Biochemist: The target is the PE domain-containing protein from Mycobacteroides immunogenum.

Target sequence: MRTMPNPDAGRISVSLDSMQKVAQTWYNMATSMDGAASKAAALKDISRLEAGPFQYSHQAYINCATYWWTRMCEAHTEFDAIGDTLAAVAATYKREEDEGVHRFKNLY

Starting minibinder: MSKMKKYREVFEKYAPKVIGNAKALEELSEILAQGLFDYLFSDGDEEKDEKLFERYEKRVKAFIEKVKKQ

Modelled complex:
């Protein structure tokens, strides 16, 4: 690693930018899933009240909406966790780069 | 454990192997996104869901081997 100073430094900087952008995309998708989950929950309540005497069709609709609500909640949790992982890796790389620069300055 | 969690765990296992390669990291993240959205919009058939995960994991492993070969 010390024998290849220029290419490694450039790759690390590009990797940090890419990781931050990808992490933000995952956070944006997590926010979208949270919004979709809220809408699914609201639609379940409204549709049950409006369905009235057609319970067999209504129950199938509720099961479908519950299925999607559950998956959207799961997606929110996991998309947010993926973003956290990428952000943490980016922060680790930035800290190691900053420590390398600091040590170089101290030699002078 | 949620079925999406094991997609994330596979991603977390292999992402360090491409961290210094921004293009490879972006492509790996795309493979993860495609796998998760395929699962998210599936019809809930358990056997189909397991096949979707197996396909995703196979794609990740194949991609990593390609990157190692250059």

Structural biologist: All structures here are predicted, and the binding outcomes are computed from them rather than measured.

Biochemist: What do p.Phe11Tyr and p.Tyr39Asp do to the binder?

Structural biologist: The binder's Phe11, in helix 1, touches target Leu86, while Tyr39, in helix 2, lies against target Arg71 and makes a backbone hydrogen bond with it. Predicted binding is essentially unchanged, so the starting design remains the running best. Tyr11 shifts to target Ile82 and Asp39 gains a salt bridge with Arg71, perhaps offset by hydrogen bonds lost from binder Ser29 and Ser42.

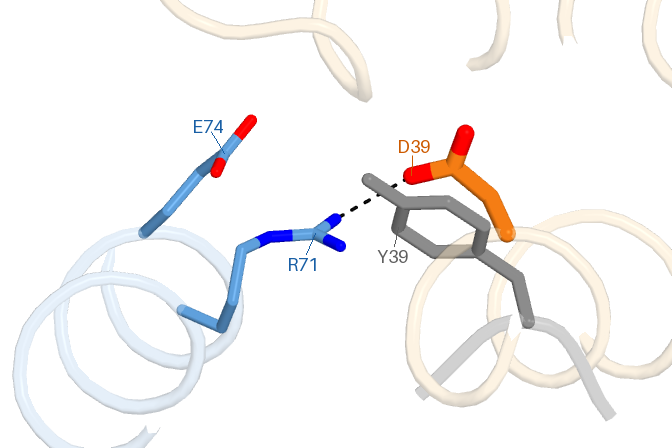
The p.Tyr39Asp site near target Arg71 and Glu74, with the old side chain gray, the new one orange and target residues blue. These views use one predicted model apiece and draw its polar contacts as dashes; some don't hold up in repeat predictions, and the text doesn't count them.

Biochemist: What about p.Ser2Asn?

Structural biologist: Ser2, in the binder's opening loop, rests against target Glu74. The mutant ranks about level and is not kept. Asn2 hydrogen-bonds to target Glu78 and the Glu74 backbone, but such bonds may gain little over bonds to water.

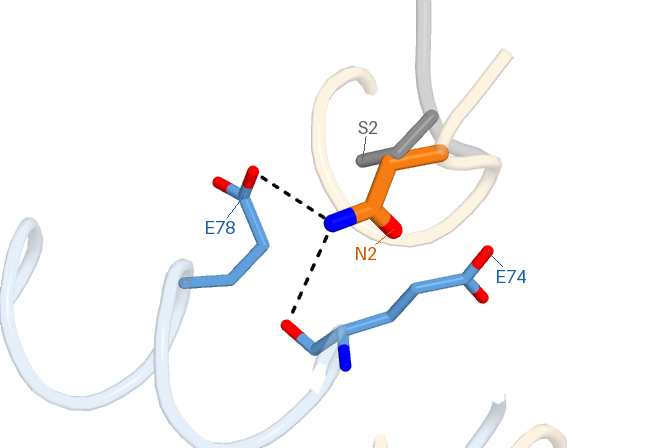
The p.Ser2Asn site beside target Glu74 and Glu78.

Biochemist: And p.Leu25Ile with p.Tyr39Trp?

Structural biologist: These helix 2 residues contact target Met19 and Arg71, respectively. The pair is strongly disfavored by the calculation. No reliable bound arrangement emerges, so contacts cannot show whether the altered branching or the larger ring matters more.

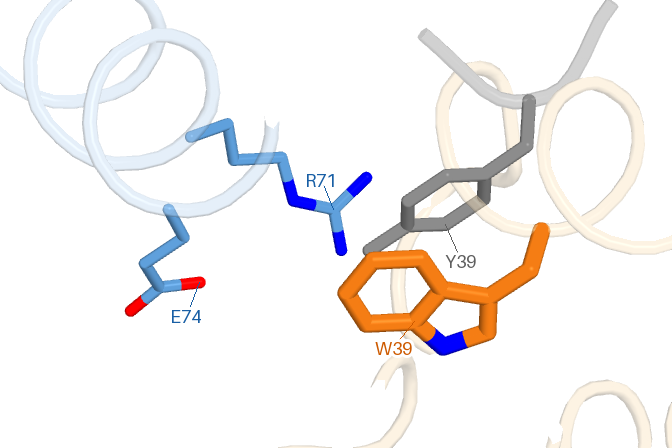
The p.Tyr39Trp site with target Arg71 and Glu74.

Biochemist: How do p.Ile19Leu and p.Ala22Arg fare?

Structural biologist: Binder Ile19, in the loop after helix 1, touches target Met19 and Val89; Ala22, in helix 2, grazes target Ser15 and Ser18. This mutant ranks lower. Leu19 adds target Tyr93 and Arg22 leans on Ser18, gains that leave the decline unexplained.

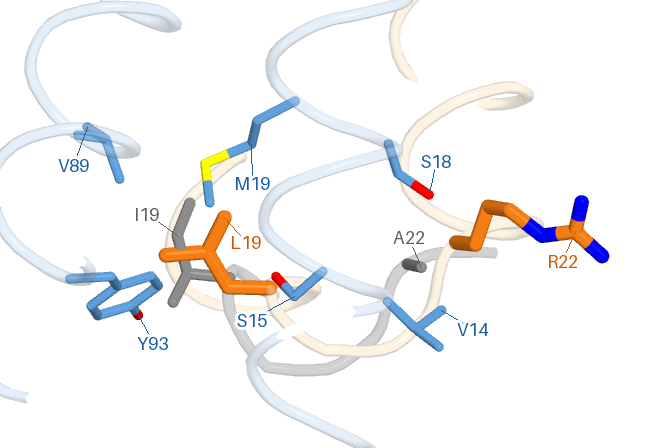
Mutations p.Ile19Leu and p.Ala22Arg among target Ser15, Ser18, Met19, Val89 and Tyr93.

Biochemist: What happens with p.Lys5Ser and p.Ser29Arg?

Structural biologist: Lys5 in binder helix 1 lies against target Glu78, and Ser29 in helix 2 hydrogen-bonds to target Trp26. Predicted binding is sharply reduced, and the binder cannot be placed with confidence. Arginine may be too large beside Trp26, although the lost lysine could also contribute.

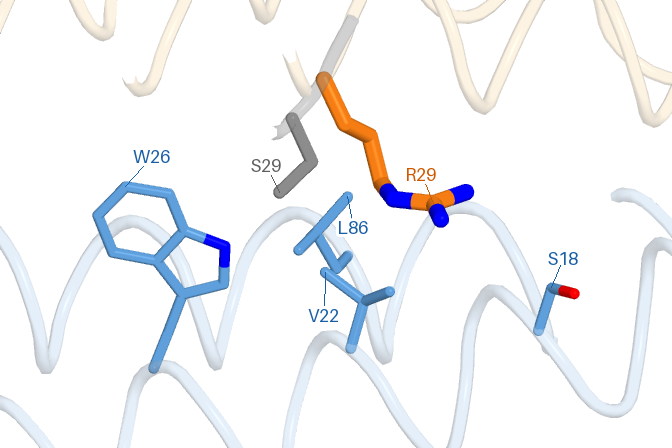
The p.Ser29Arg site near target Ser18, Val22, Trp26 and Leu86.

Biochemist: And p.Ile19Val with p.Leu36Ile?

Structural biologist: Binder Ile19 meets target Met19 and Val89, while Leu36 in helix 2 sits against target Trp26 and Phe79. The ranking hardly moves. Val19 trades Met19 for target Tyr93, and Ile36 keeps both aromatic partners, suggesting some tolerance for similar hydrophobic side chains.

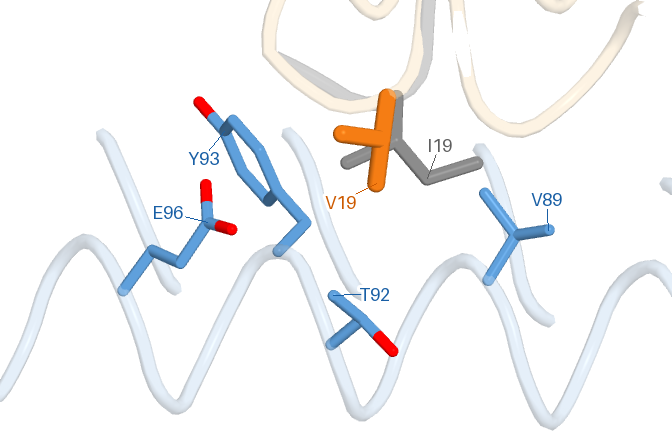
Mutation p.Ile19Val near target Val89 and Tyr93, with the old binder overlaid on the new pose.

Biochemist: What follows from p.Arg8Gln and p.Leu40Gly?

Structural biologist: Arg8 in binder helix 1 forms a salt bridge with target Glu78 and touches Ala81 and Ile82. Leu40 in helix 2 contacts target Met33 and Arg71. The mutant ranks far lower, with no dependable pose. Losing the charge, removing a hydrophobic side chain and loosening the helix with glycine are all plausible causes.

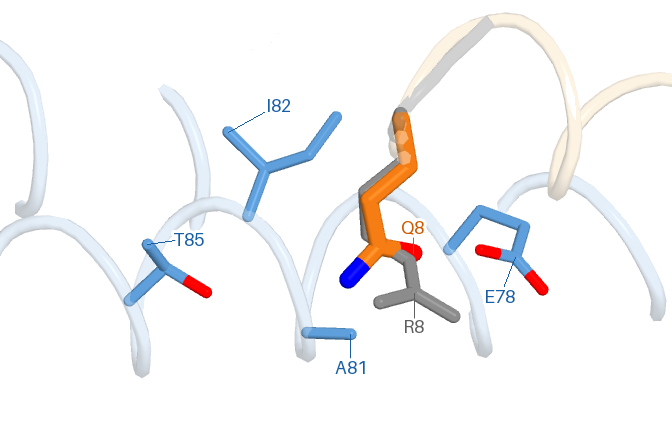
Mutation p.Arg8Gln, overlaid on the earlier design's pose, near target Glu78, Ala81, Ile82 and Thr85.

Biochemist: How about p.Glu26Asp and p.Leu32Phe?

Structural biologist: In binder helix 2, Glu26 hydrogen-bonds to target Ser18, and Leu32 nestles against target Trp26 and Ile82. The pair is predicted to destabilize the complex greatly. Its geometry is uncertain, but aspartate might fall short of Ser18, or phenylalanine might crowd Trp26.

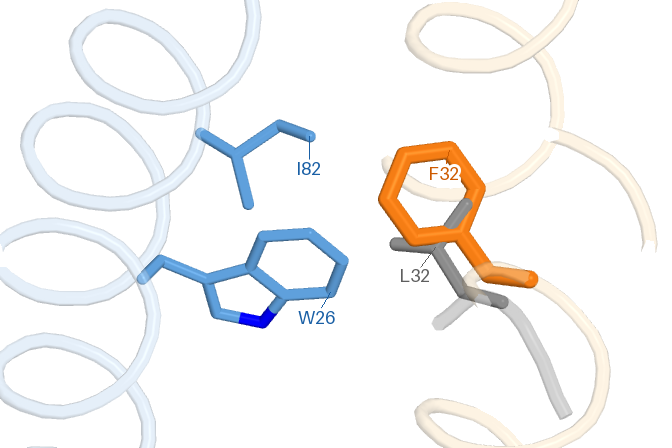
The p.Leu32Phe site beside target Trp26 and Ile82.

Biochemist: What if p.Ser2Asn comes with p.Ala33Ser?

Structural biologist: Binder Ser2 touches target Glu74, and Ala33 in helix 2 touches target Trp26. Predicted binding is improved, and both mutations enter the running best. Asn2 hydrogen-bonds to target Glu78, while Ser33 stays against Trp26. Since Asn2 alone makes little difference, Ser33 seems to matter, by itself or in combination, though its contacts do not reveal why.

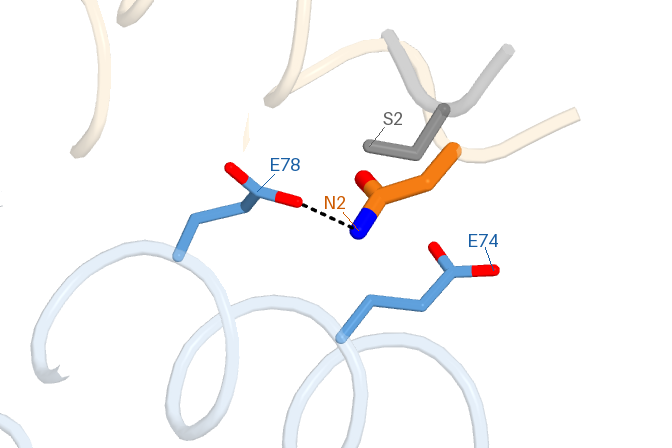
Mutation p.Ser2Asn with target Glu74 and Glu78.

Biochemist: On that background, what do p.Arg8Tyr and p.Ser29Ile do?

Structural biologist: Binder Arg8 supplies the salt bridge to target Glu78, and Ser29 the hydrogen bond to target Trp26. The calculation heavily disfavors this mutant and gives no trustworthy placement. Tyrosine lacks the charge and isoleucine the hydroxyl, so either loss could be responsible.

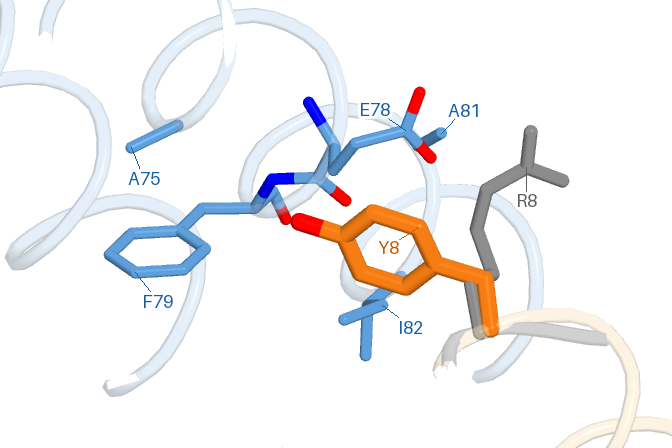
Mutation p.Arg8Tyr, overlaid on the earlier design's pose, near target Glu78, Ala81 and Ile82.

Biochemist: And p.Met4Ile with p.Phe37Tyr?

Structural biologist: Met4 in binder helix 1 contacts target Glu74, Ala75 and Glu78; Phe37 in helix 2 contacts target Met29 and Phe79. Predicted binding is greatly reduced. Ile4 retains its partners, whereas Tyr37 has no stable contact. A hydroxyl may suit that hydrophobic patch poorly, though its effect is not isolated.

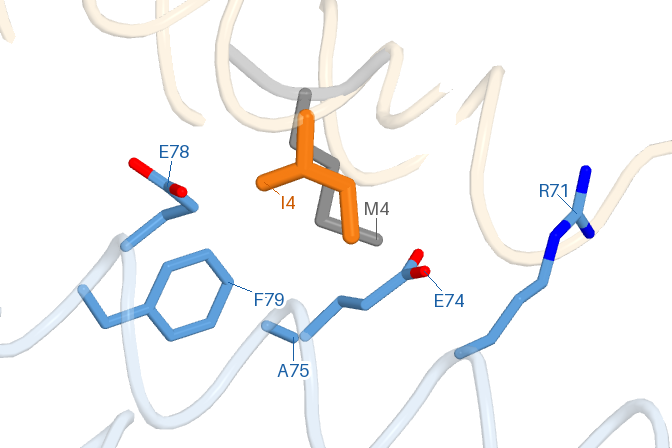
The p.Met4Ile site near target Glu74, Ala75 and Glu78.

Biochemist: What does p.Glu12His do alone?

Structural biologist: Glu12 in binder helix 1 lies against target Thr85 and hydrogen-bonds to it. The mutant ranks lower. His12 only brushes Thr85, so losing that bond and close fit is the likely cost.

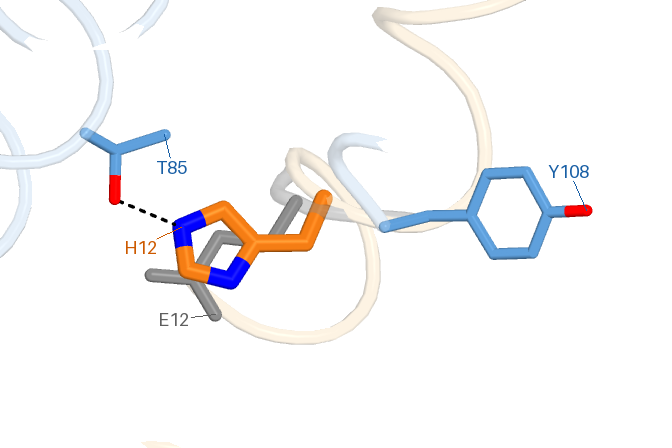
The p.Glu12His site with target Thr85 and Tyr108.

Biochemist: How do p.Met4Phe and p.Leu36Met compare?

Structural biologist: Binder Met4 sits on target Glu74, Ala75 and Glu78, and Leu36 on target Trp26 and Phe79. Together the mutations are predicted to stabilize the complex, and both are carried forward. Those contacts persist, while Phe4 also reaches target Arg71 and Met36 reaches target Ile82. The broad ring and flexible methionine may fill the interface better, but neither can be credited separately.

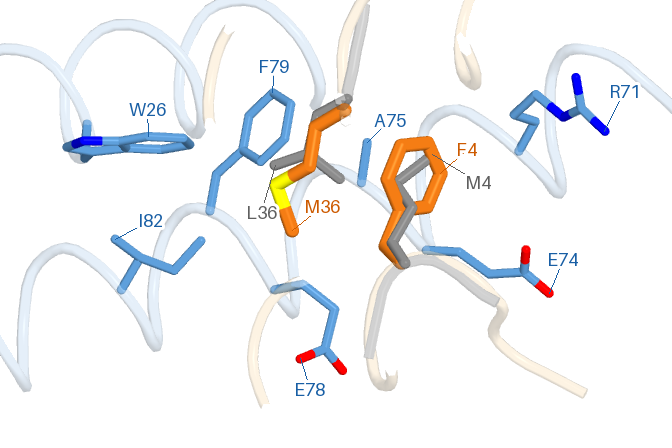
Mutations p.Met4Phe and p.Leu36Met among target Trp26, Arg71, Glu74, Glu78, Phe79 and Ile82.

Biochemist: What about p.Arg8His and p.Asp43Tyr?

Structural biologist: Binder Arg8 pairs with target Glu78, while Asp43, in the loop after helix 2, skims target Tyr67. Predicted binding is about the same, so the running best stands. His8 hydrogen-bonds to target Glu78 and Thr85, and Tyr43 meets target Tyr67 and Trp68. These gains may balance losing the salt bridge and binder Asn2's bond to Glu78.

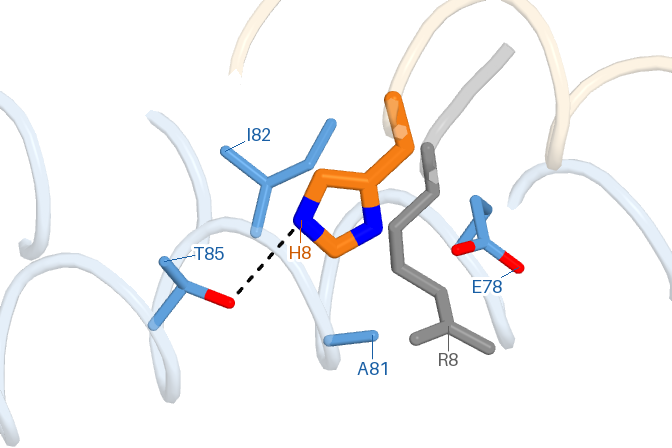
The p.Arg8His site near target Glu78, Ala81, Ile82 and Thr85.

Biochemist: And p.Arg8Gln with p.Ser42Ile?

Structural biologist: Binder Arg8 bridges to target Glu78, and loop residue Ser42 makes backbone and side-chain hydrogen bonds with target Arg71. This mutant ranks much lower. Gln8 keeps only target Ile82, and Ile42 scarcely reaches Arg71, so the loss of polar anchors probably accounts for it.

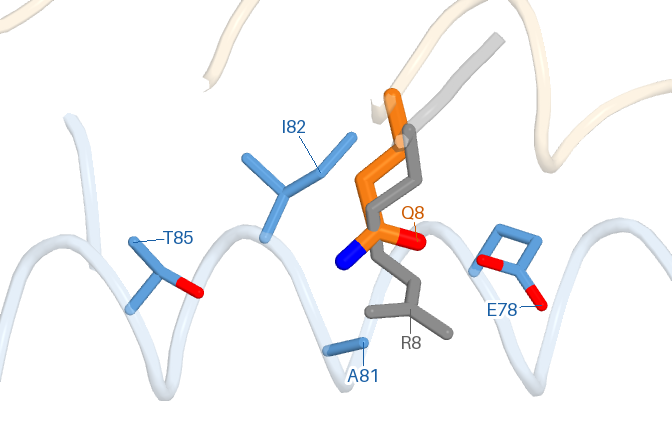
The p.Arg8Gln site near target Glu78, Ala81, Ile82 and Thr85.

Biochemist: What comes of p.Ala15Leu?

Structural biologist: Ala15 in binder helix 1 has no consistent target contact. The mutation is favored by the calculation and joins the running best. Leu15 reaches target Leu86, and binder Leu25 gains contact with target Ser18. The longer side chain probably covers hydrophobic surface that alanine cannot reach.

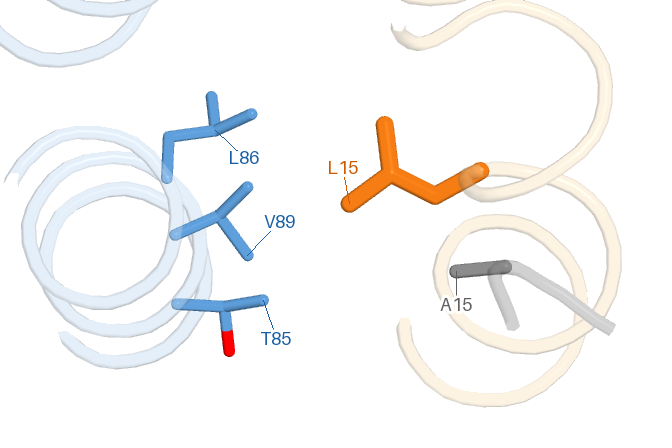
The p.Ala15Leu site beside target Thr85, Leu86 and Val89.

Biochemist: How about p.Glu26Ile and p.Phe37Leu?

Structural biologist: Binder Glu26 hydrogen-bonds to target Ser18, and Phe37 rests on target Met29 and Phe79. Predicted binding is reduced. Ile26 merely grazes target Ser18 and Val22, Leu37 makes no lasting contact, and binder Ile19 loses target Met19. Both the missing bond and the missing ring may contribute.

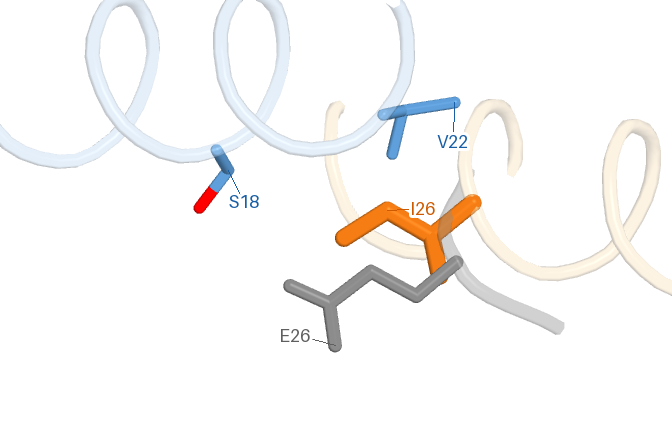
The p.Glu26Ile site with target Ser18 and Val22.

Biochemist: What does p.Gly20Val change?

Structural biologist: Binder loop residue Gly20 lightly touches target Ser15. The mutant ranks about level and is set aside. Val20 makes a backbone hydrogen bond with Ser15 and contacts target Tyr93, gains possibly offset by strain from replacing a loop glycine.

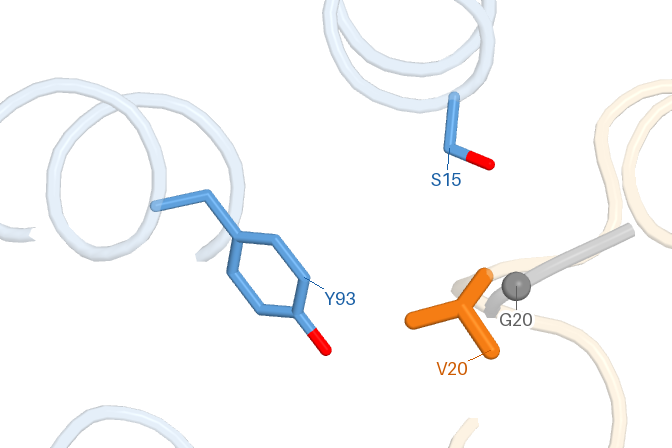
The p.Gly20Val site near target Ser15 and Tyr93.

Biochemist: And p.Arg8Val with p.Ile19Glu?

Structural biologist: Binder Arg8 engages target Glu78, Ala81 and Ile82, while Ile19 now touches target Met19, Val89 and Tyr93. The calculation disfavors the pair. Val8 retains only Ile82; Glu19 gains hydrogen bonds with target Ser15 and Tyr93 but loses Val89. The new bonds apparently cannot repay the lost salt bridge and hydrophobic contact.

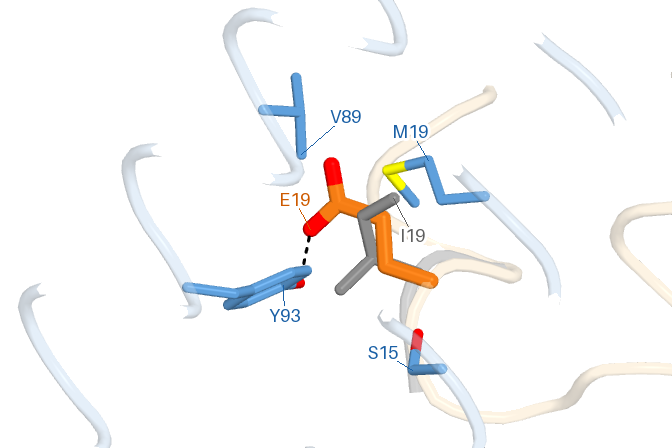
The p.Ile19Glu site among target Ser15, Met19, Val89 and Tyr93.

Biochemist: Which design ranks highest overall?

Structural biologist: The one carrying p.Ser2Asn, p.Met4Phe, p.Ala15Leu, p.Ala33Ser and p.Leu36Met. It ranks far above the start, and its interface is confidently predicted.

Final sequence: MNKFKKYREVFEKYLPKVIGNAKALEELSEILSQGMFDYLFSDGDEEKDEKLFERYEKRVKAFIEKVKKQ

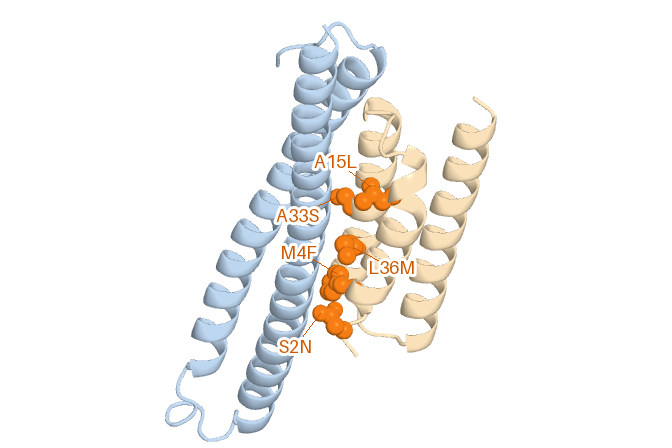
The final complex, with the target pale blue, the binder pale orange and side chains that differ from the start as orange spheres.

Biochemist: So what does this target want from a binder?

Structural biologist: The predictions favor a fitted hydrophobic face. Binder Leu32, Met36 and Phe37 cover target Trp26, Met29, Phe79 and Ile82; binder Phe11, Leu15 and Ile19 cover target Leu86 and Val89; and binder Phe4 and Leu40 lie against target Arg71. Leucine at position 15 is the clearest individual gain. Beside Trp26, the favored design has small serines at binder positions 29 and 33.

Around that face, the predictions favor polar partners: binder Arg8 for target Glu78, Glu12 for target Thr85, Glu26 for target Ser18, and Ser42 and Asp49 for target Arg71. Histidine at position 8, still bonded to Glu78, is tolerated alongside binder Tyr43.

They argue against removing those polar links, enlarging binder residues 29 or 32, replacing Phe37 with tyrosine or leucine, or putting glycine at 40. Most of these cautions come from paired mutations, so each position's share remains uncertain.